Nanobody mutants against an Lrp/AsnC ligand binding domain-containing protein from Roseobacter

The target is an Lrp/AsnC ligand binding domain-containing protein from Roseobacter, which may be one domain of a longer chain: MTTCVFIQIRCTPGSTYRVAEEIALREIHSELYSTSGDFDLMMKVYIPQDADVGKYINDQLLDIKGIERSLTTMTFKVF
The starting binder is a nanobody, with residues numbered in order along the chain shown: QVQLVESVGGLVQPGDSLRLSCAASGPTFDSLEMAWFRQVPGKEREFVSHIFTSGRALYADSVEGRFTISRDSAKRTVYLQMNTLAPEDTAAYYCAALTDPGRRVKRPESYDSWGQGTLVTVSS
Every structure and every verdict on binding below was computed, and none of it was measured in a laboratory.

The first mutant carried three mutations: threonine 28 to serine in CDR1, and proline 101 to phenylalanine and glycine 102 to asparagine in CDR3. Thr28 had no steady contact with the target. Pro101 packed on the target's Tyr17, and the backbone of Gly102 hydrogen-bonded to His29. Computed binding was about level with the start, so the starting design remained the best design so far. The binder shifted in its modelled pose. Phe101 spread over Tyr17, Ala20, Glu21, Ala24 and Leu32, while Asn102 kept the bond to His29, added backbone and side-chain hydrogen bonds to the backbone of Leu32, and packed on Tyr33. Ser28 still touched nothing steadily. The contacts do not explain why this larger interface brought no predicted gain.

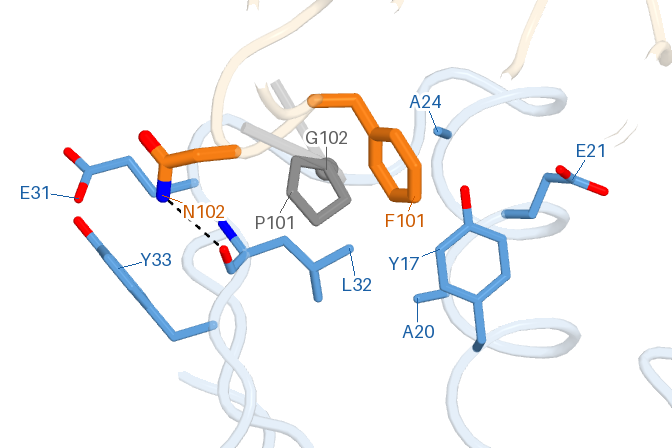
Glycine 102 to asparagine and proline 101 to phenylalanine near the target's Tyr17, Ala20, Glu21, Ala24, Glu31, Leu32 and Tyr33, with old side chains gray, new ones orange, target residues blue, and the old binder laid onto the new pose. Each close-up shows one of several predicted models, with close polar atoms joined by dashes; a bond that most other predictions lack is treated as absent in the text.

The next mutant, again built on the starting design, combined glutamate 33 to arginine in CDR1 with arginine 56 to leucine in CDR2. Glu33 only grazed the target's Tyr17. Arg56 did much more, forming salt bridges with Glu21 and Glu22 and packing on Leu25. The pair was predicted to be harmful and was dropped. The model gave no dependable placement for either new side chain. Leucine could still offer a greasy surface to Leu25, but it has no charge to pair with the two glutamates, which may account for the loss.

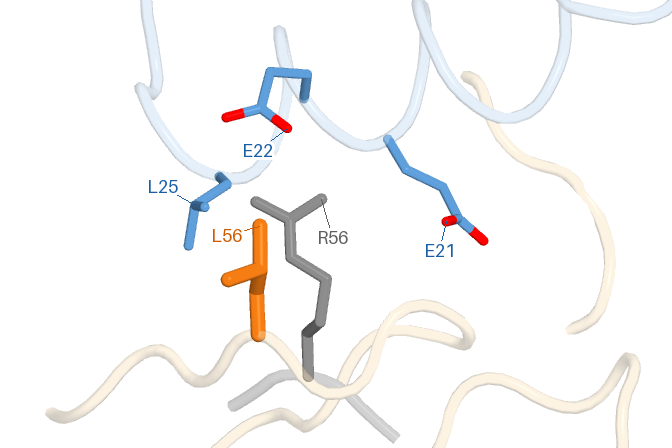
Arginine 56 to leucine, shown with the target's Glu21, Glu22 and Leu25.

Arginine 56 to glycine was then tried with arginine 104 to proline, in CDR3. Arg56 held the same salt bridges and packing as before. Arg104 used its side chain to hydrogen-bond to the backbone of the target's His29, and packed on His29 and Ser30. The modelled interface deteriorated, and the starting design stood. No trustworthy new contacts emerged. Both replacements removed a long, charged side chain, a likely reason for the drop, though the two effects cannot be separated.

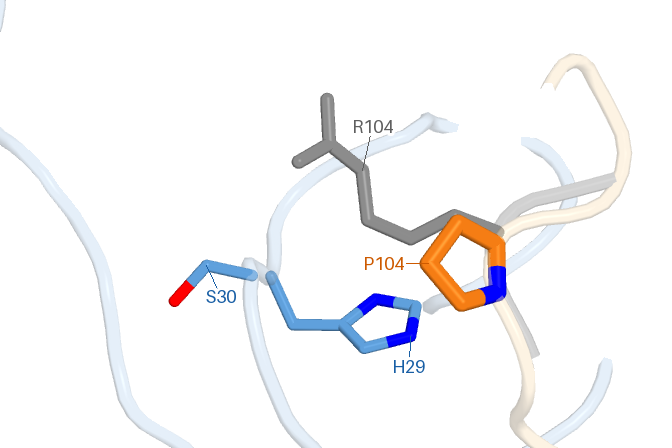
Arginine 104 to proline by the target's His29 and Ser30, with the mutant laid onto the earlier design's pose.

The same two positions changed again in the following mutant, arginine 56 to isoleucine and arginine 104 to histidine. The contacts at stake were the salt bridges to the target's Glu21 and Glu22 on one side, and the hydrogen bond to the backbone of His29 on the other. This mutant came out behind in the prediction and was not kept. Its binding pose was too uncertain to read contacts from. Isoleucine, like leucine, is uncharged and cannot replace the arginine's pairing with the glutamates, which probably contributed.

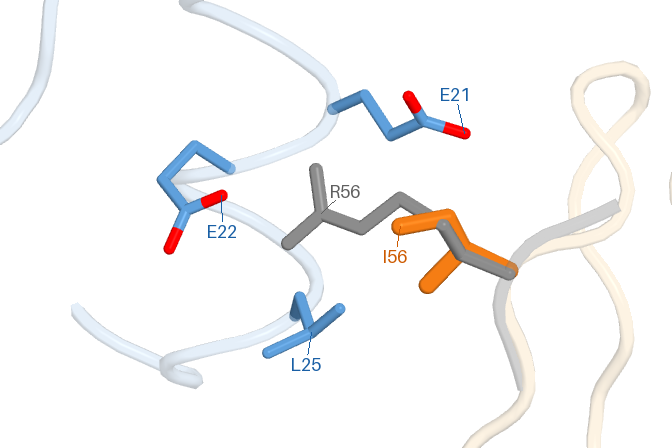
Arginine 56 to isoleucine by the target's Glu21, Glu22 and Leu25, with the mutant laid onto the earlier design's pose.

Next came serine 54 to glycine in CDR2 and arginine 103 to lysine in CDR3. Ser54 hydrogen-bonded to the target's Glu21, while Arg103 came only marginally close to Ala24 and His29. Computed binding went down, leaving the starting design in place. The new side chains could not be placed with confidence. Glycine has no hydroxyl with which to keep the bond to Glu21, a plausible cause, but the lysine may have played a part too.

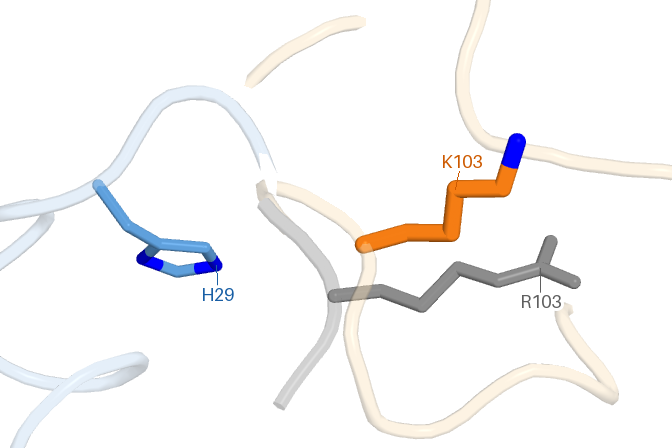
Arginine 103 to lysine, shown with the target's His29.

Another mutant joined arginine 56 to threonine with glycine 102 to tyrosine. Arg56 again supplied the charge facing the target's Glu21 and Glu22, and Gly102 offered its backbone to His29. The combination was predicted to be harmful, and neither mutation was carried forward. No firm pose came with it. Threonine is short and neutral, so the lost salt bridges are one likely reason. Whether the bulky tyrosine also did damage is unresolved.

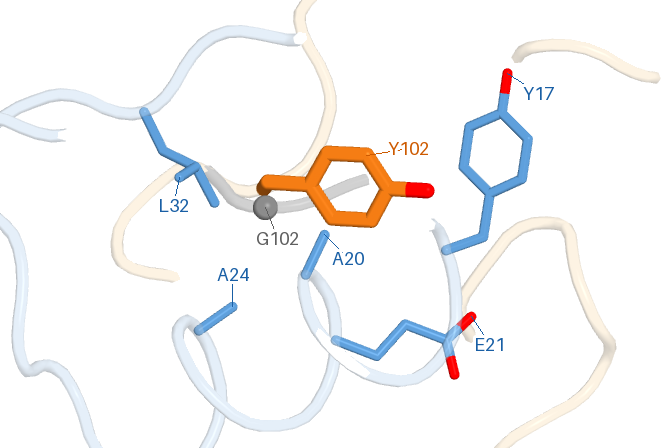
Glycine 102 to tyrosine in the region of the target's Tyr17, Ala20, Glu21, Ala24 and Leu32.

Three CDR2 mutations were then made together: threonine 53 to proline, arginine 56 to phenylalanine and leucine 58 to phenylalanine. Thr53 hydrogen-bonded to the target's Tyr17, Arg56 paired with Glu21 and Glu22, and Leu58 brushed against Leu25. This triple mutant ranked behind the starting design in the prediction, which therefore stayed the reference. Its contacts could not be modelled reliably. Two polar partners were exchanged for side chains unable to hydrogen-bond, which may outweigh any added greasy surface.

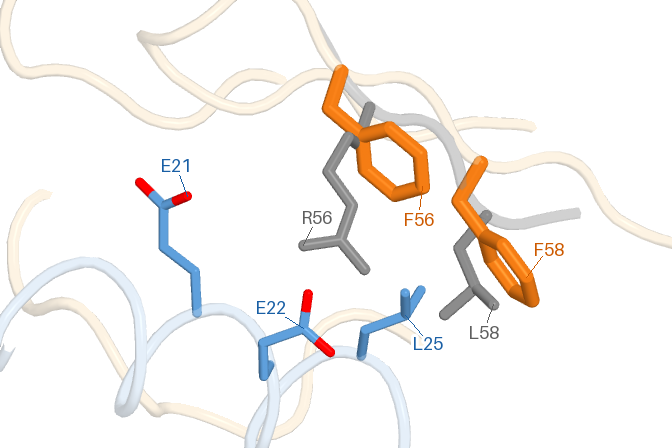
Arginine 56 to phenylalanine and leucine 58 to phenylalanine, with the target's Glu21, Glu22 and Leu25.

Leucine 58 to phenylalanine returned in the next mutant, alongside phenylalanine 52 to asparagine and arginine 104 to glutamine. Phe52 packed on the target's Glu21, Ala24 and Leu25. Leu58 lay at the edge of Leu25, and the side chain of Arg104 bonded to the backbone of His29. The modelled interface deteriorated, and all three mutations were discarded. Where the new side chains would sit is unclear. Asparagine is smaller and more polar than phenylalanine, so it probably suits Ala24 and Leu25 less well.

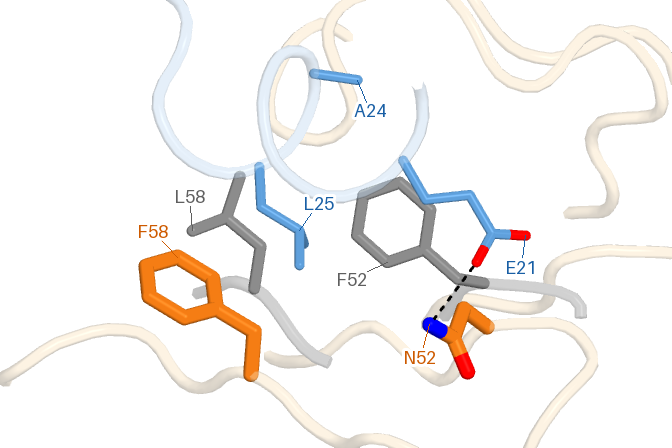
Phenylalanine 52 to asparagine and leucine 58 to phenylalanine, with the target's Glu21, Ala24 and Leu25.

Proline 101 to phenylalanine was tried again, this time with lysine 106 to arginine, also in CDR3. Pro101 packed on the target's Tyr17, and Lys106 packed on Glu27 and formed a salt bridge with it. This mutant came out ahead in the prediction and became the best design so far, so Phe101 and Arg106 were both carried forward. Phe101 now packed on Tyr17, Ala20, Ser34 and Leu41, while Arg106 kept the lysine's contacts with Glu27. The larger aromatic surface is a likely source of the gain, although the arginine was not tested apart from it.

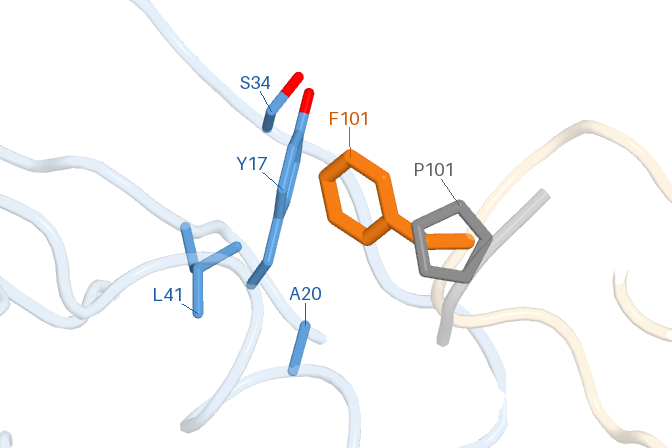
Proline 101 to phenylalanine among the target's Tyr17, Ala20, Ser34 and Leu41.

On that new background, glutamate 33 to glutamine was paired with glycine 102 to asparagine. Glu33 had no steady contact here, and the backbone of Gly102 still bonded to the target's His29. Computed binding went down, so the design with Phe101 and Arg106 stood. The model offered no dependable pose, and the earlier contacts do not show which of these mild changes was at fault.

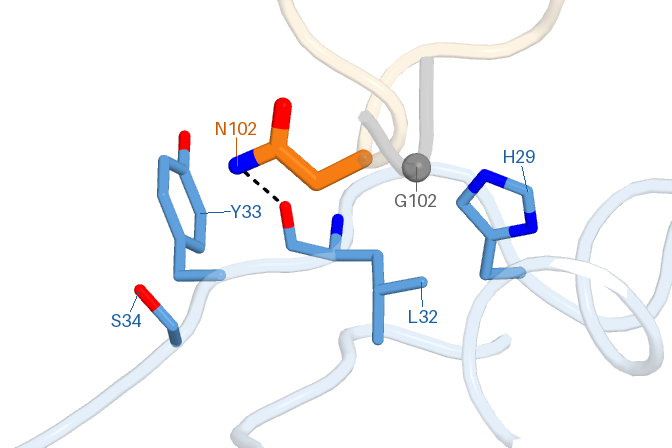
Glycine 102 to asparagine near the target's His29, Leu32, Tyr33 and Ser34.

The following mutant changed serine 54 to phenylalanine and arginine 104 to lysine. Ser54 was hydrogen-bonded to the target's Glu21, and Arg104 packed on His29 and Ser30. The pair was predicted to be strongly harmful, and the best design so far did not change. No new contact could be assigned. Phenylalanine is bulky and cannot make the serine's hydrogen bond, which may explain much of the fall, since lysine at least preserves the positive charge at 104.

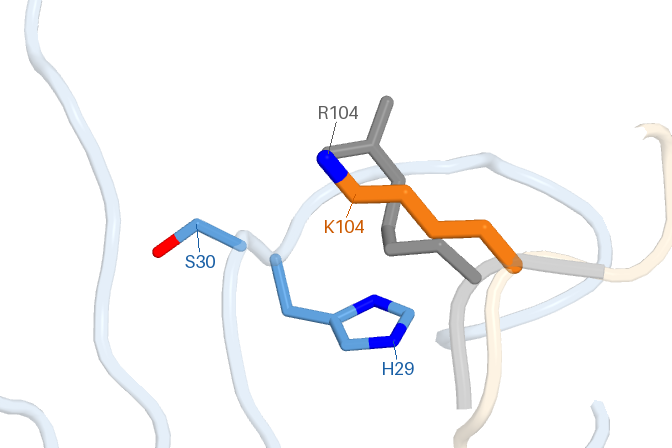
Arginine 104 to lysine beside the target's His29 and Ser30.

Threonine 28 to serine, threonine 99 to isoleucine and glycine 102 to asparagine were then combined. Neither Thr28 nor Thr99, in CDR3, had a steady contact, whereas the backbone of Gly102 held the target's His29. The triple mutant fell behind in the prediction and was set aside. It had no clear binding pose, and the known contacts give no reason for the result.

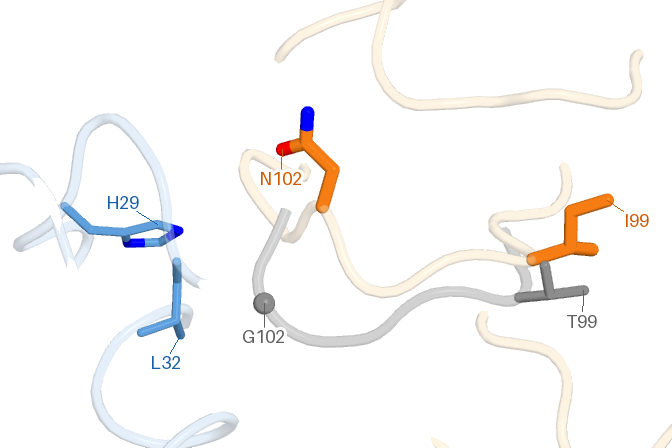
Glycine 102 to asparagine and threonine 99 to isoleucine, with the target's His29 and Leu32 and the mutant laid onto the earlier design's pose.

Asparagine at 102 was next joined by leucine 98 to serine, in CDR3. Leu98 had no steady contact with the target, and Gly102 made its usual backbone bond to His29. Here the modelled interface improved, and Ser98 and Asn102 joined the best design so far. Asn102 formed a backbone-to-backbone hydrogen bond with Leu32 and packed on Tyr33. Phe101 gained packing on Glu21 and Ala24 and a backbone bond to His29, but lost Ser34. Ser98 touched nothing steadily. The added polar and packing contacts may explain the gain, though what Ser98 contributed is unknown.

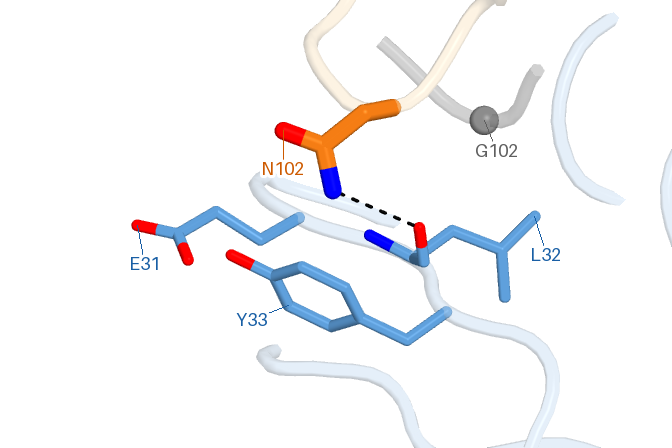
Glycine 102 to asparagine near the target's Glu31, Leu32 and Tyr33, with the old binder laid onto the new pose.

Glutamate 33 to glutamine, threonine 99 to isoleucine and arginine 104 to serine followed as a set. Glu33 grazed the target's Tyr17, and Thr99 had no steady contact. Arg104 was busy: it formed a salt bridge with Glu27, bonded through its side chain to that residue's backbone, and packed on Glu27, His29 and Ser30. The set was predicted to be helpful, and all three mutations were kept. Gln33 hydrogen-bonded to Tyr17, and Arg103 gained packing on Glu31. Ser104 made only slight contact with Ser30, and Ile99 had none that was steady. Arg106 still paired with Glu27, which may be why losing Arg104 was tolerated.

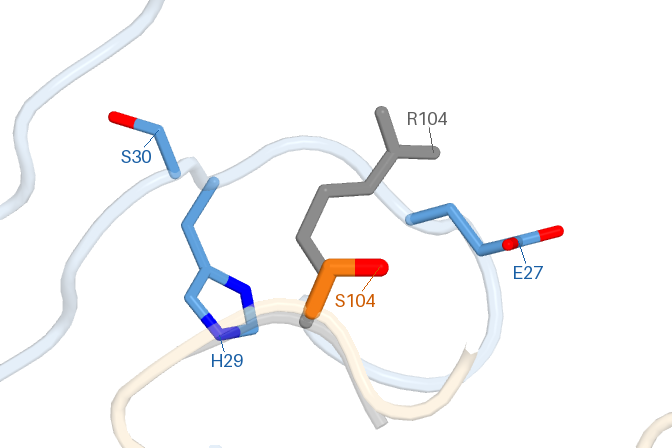
Arginine 104 to serine by the target's Glu27, His29 and Ser30.

Serine 54 to aspartate and arginine 106 to histidine were tried on this improved design. Ser54 hydrogen-bonded to the target's Glu21, and Arg106 packed on Glu27 and formed a salt bridge with it. Computed binding went down sharply, and the best design so far was unchanged. The new side chains had no reliable placement. Aspartate puts a negative charge next to Glu21, so repulsion is a likely contributor, perhaps along with the weaker positive charge of histidine near Glu27.

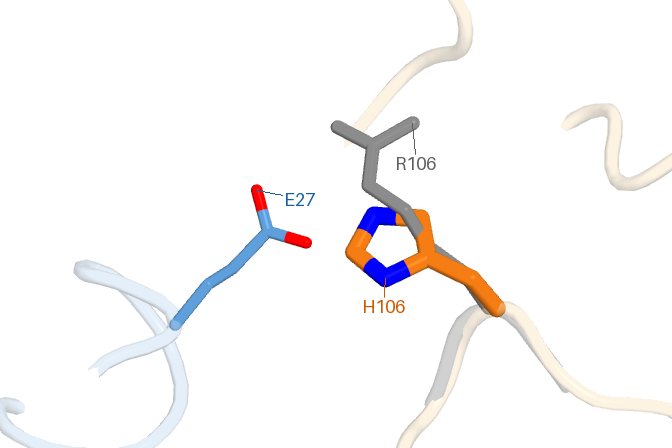
Arginine 106 to histidine by the target's Glu27, with the mutant laid onto the earlier design's pose.

Arginine 56 to phenylalanine was then combined with asparagine 102 back to glycine. Arg56 formed a salt bridge with the target's Glu22 and packed on Leu25. Asn102 bonded through its backbone to His29 and Leu32, bonded through its side chain to the backbone of Leu32, and packed on Tyr33. This mutant landed far behind in the prediction and was rejected. No settled pose was found. It gave up both a charge facing Glu22 and the asparagine side chain's contacts, and either loss could be responsible.

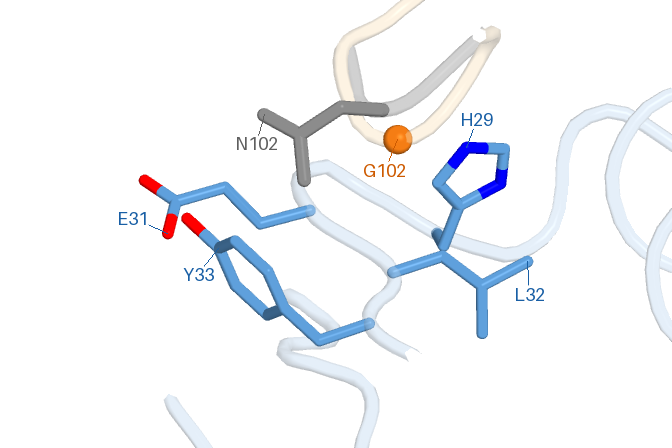
Asparagine 102 to glycine near the target's His29, Glu31, Leu32 and Tyr33.

The overall best was therefore the mutant that introduced Gln33, Ile99 and Ser104 on top of Ser98, Phe101, Asn102 and Arg106. Its predicted binding was far better than the start's, with moderate confidence in the modelled interface. Its sequence is: QVQLVESVGGLVQPGDSLRLSCAASGPTFDSLQMAWFRQVPGKEREFVSHIFTSGRALYADSVEGRFTISRDSAKRTVYLQMNTLAPEDTAAYYCAASIDFNRSVRRPESYDSWGQGTLVTVSS

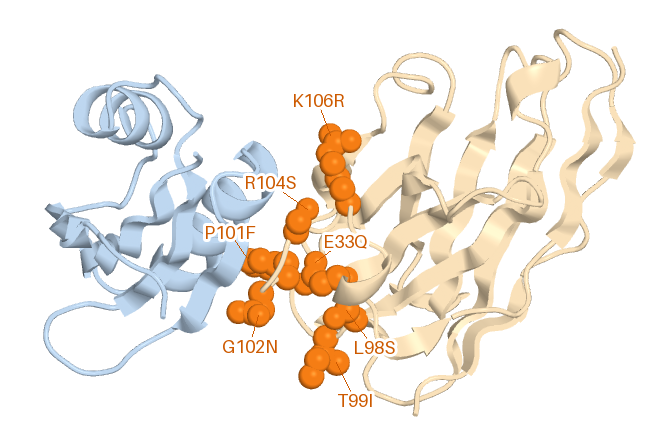
The whole complex, with the target pale blue, the binder pale orange and the side chains that differ from the start shown as orange spheres.

The predictions favor a binder that meets this target's acidic, partly greasy surface with positive charge, one good aromatic and a few small polar groups. Arginine at 56 has the most consistent support: leucine, glycine, isoleucine, threonine and phenylalanine all fell behind there, though always beside another mutation. It faces Glu22, and in some models Glu21, while packing on Leu25. A basic residue at 106 suits Glu27, and Arg103 pairs with Glu31 in the best model.

Phenylalanine at 101 covers Tyr17, Ala20 and Ala24, and was level or ahead when introduced. Phe52 is worth keeping against Ala24 and Leu25, as is the small, hydrogen-bonding Thr53 near Tyr17. Serine at 54 suits Glu21, since glycine, phenylalanine and aspartate all came out behind in company. Asparagine at 102 can engage Leu32 and Tyr33, but its outcome varied with its partners, so it is best judged together with its neighbors. The same caution applies to glutamine at 33 and isoleucine at 99, which each belonged to both a losing and a winning set. Serine at 104 was tried only in a winning set, so its own share is unknown.

The changes to avoid are a neutral side chain at 56, an acid at 54, and extra bulk at 54 or 58. Each of these warnings rests on combined mutations, so single changes would be the clearest next test.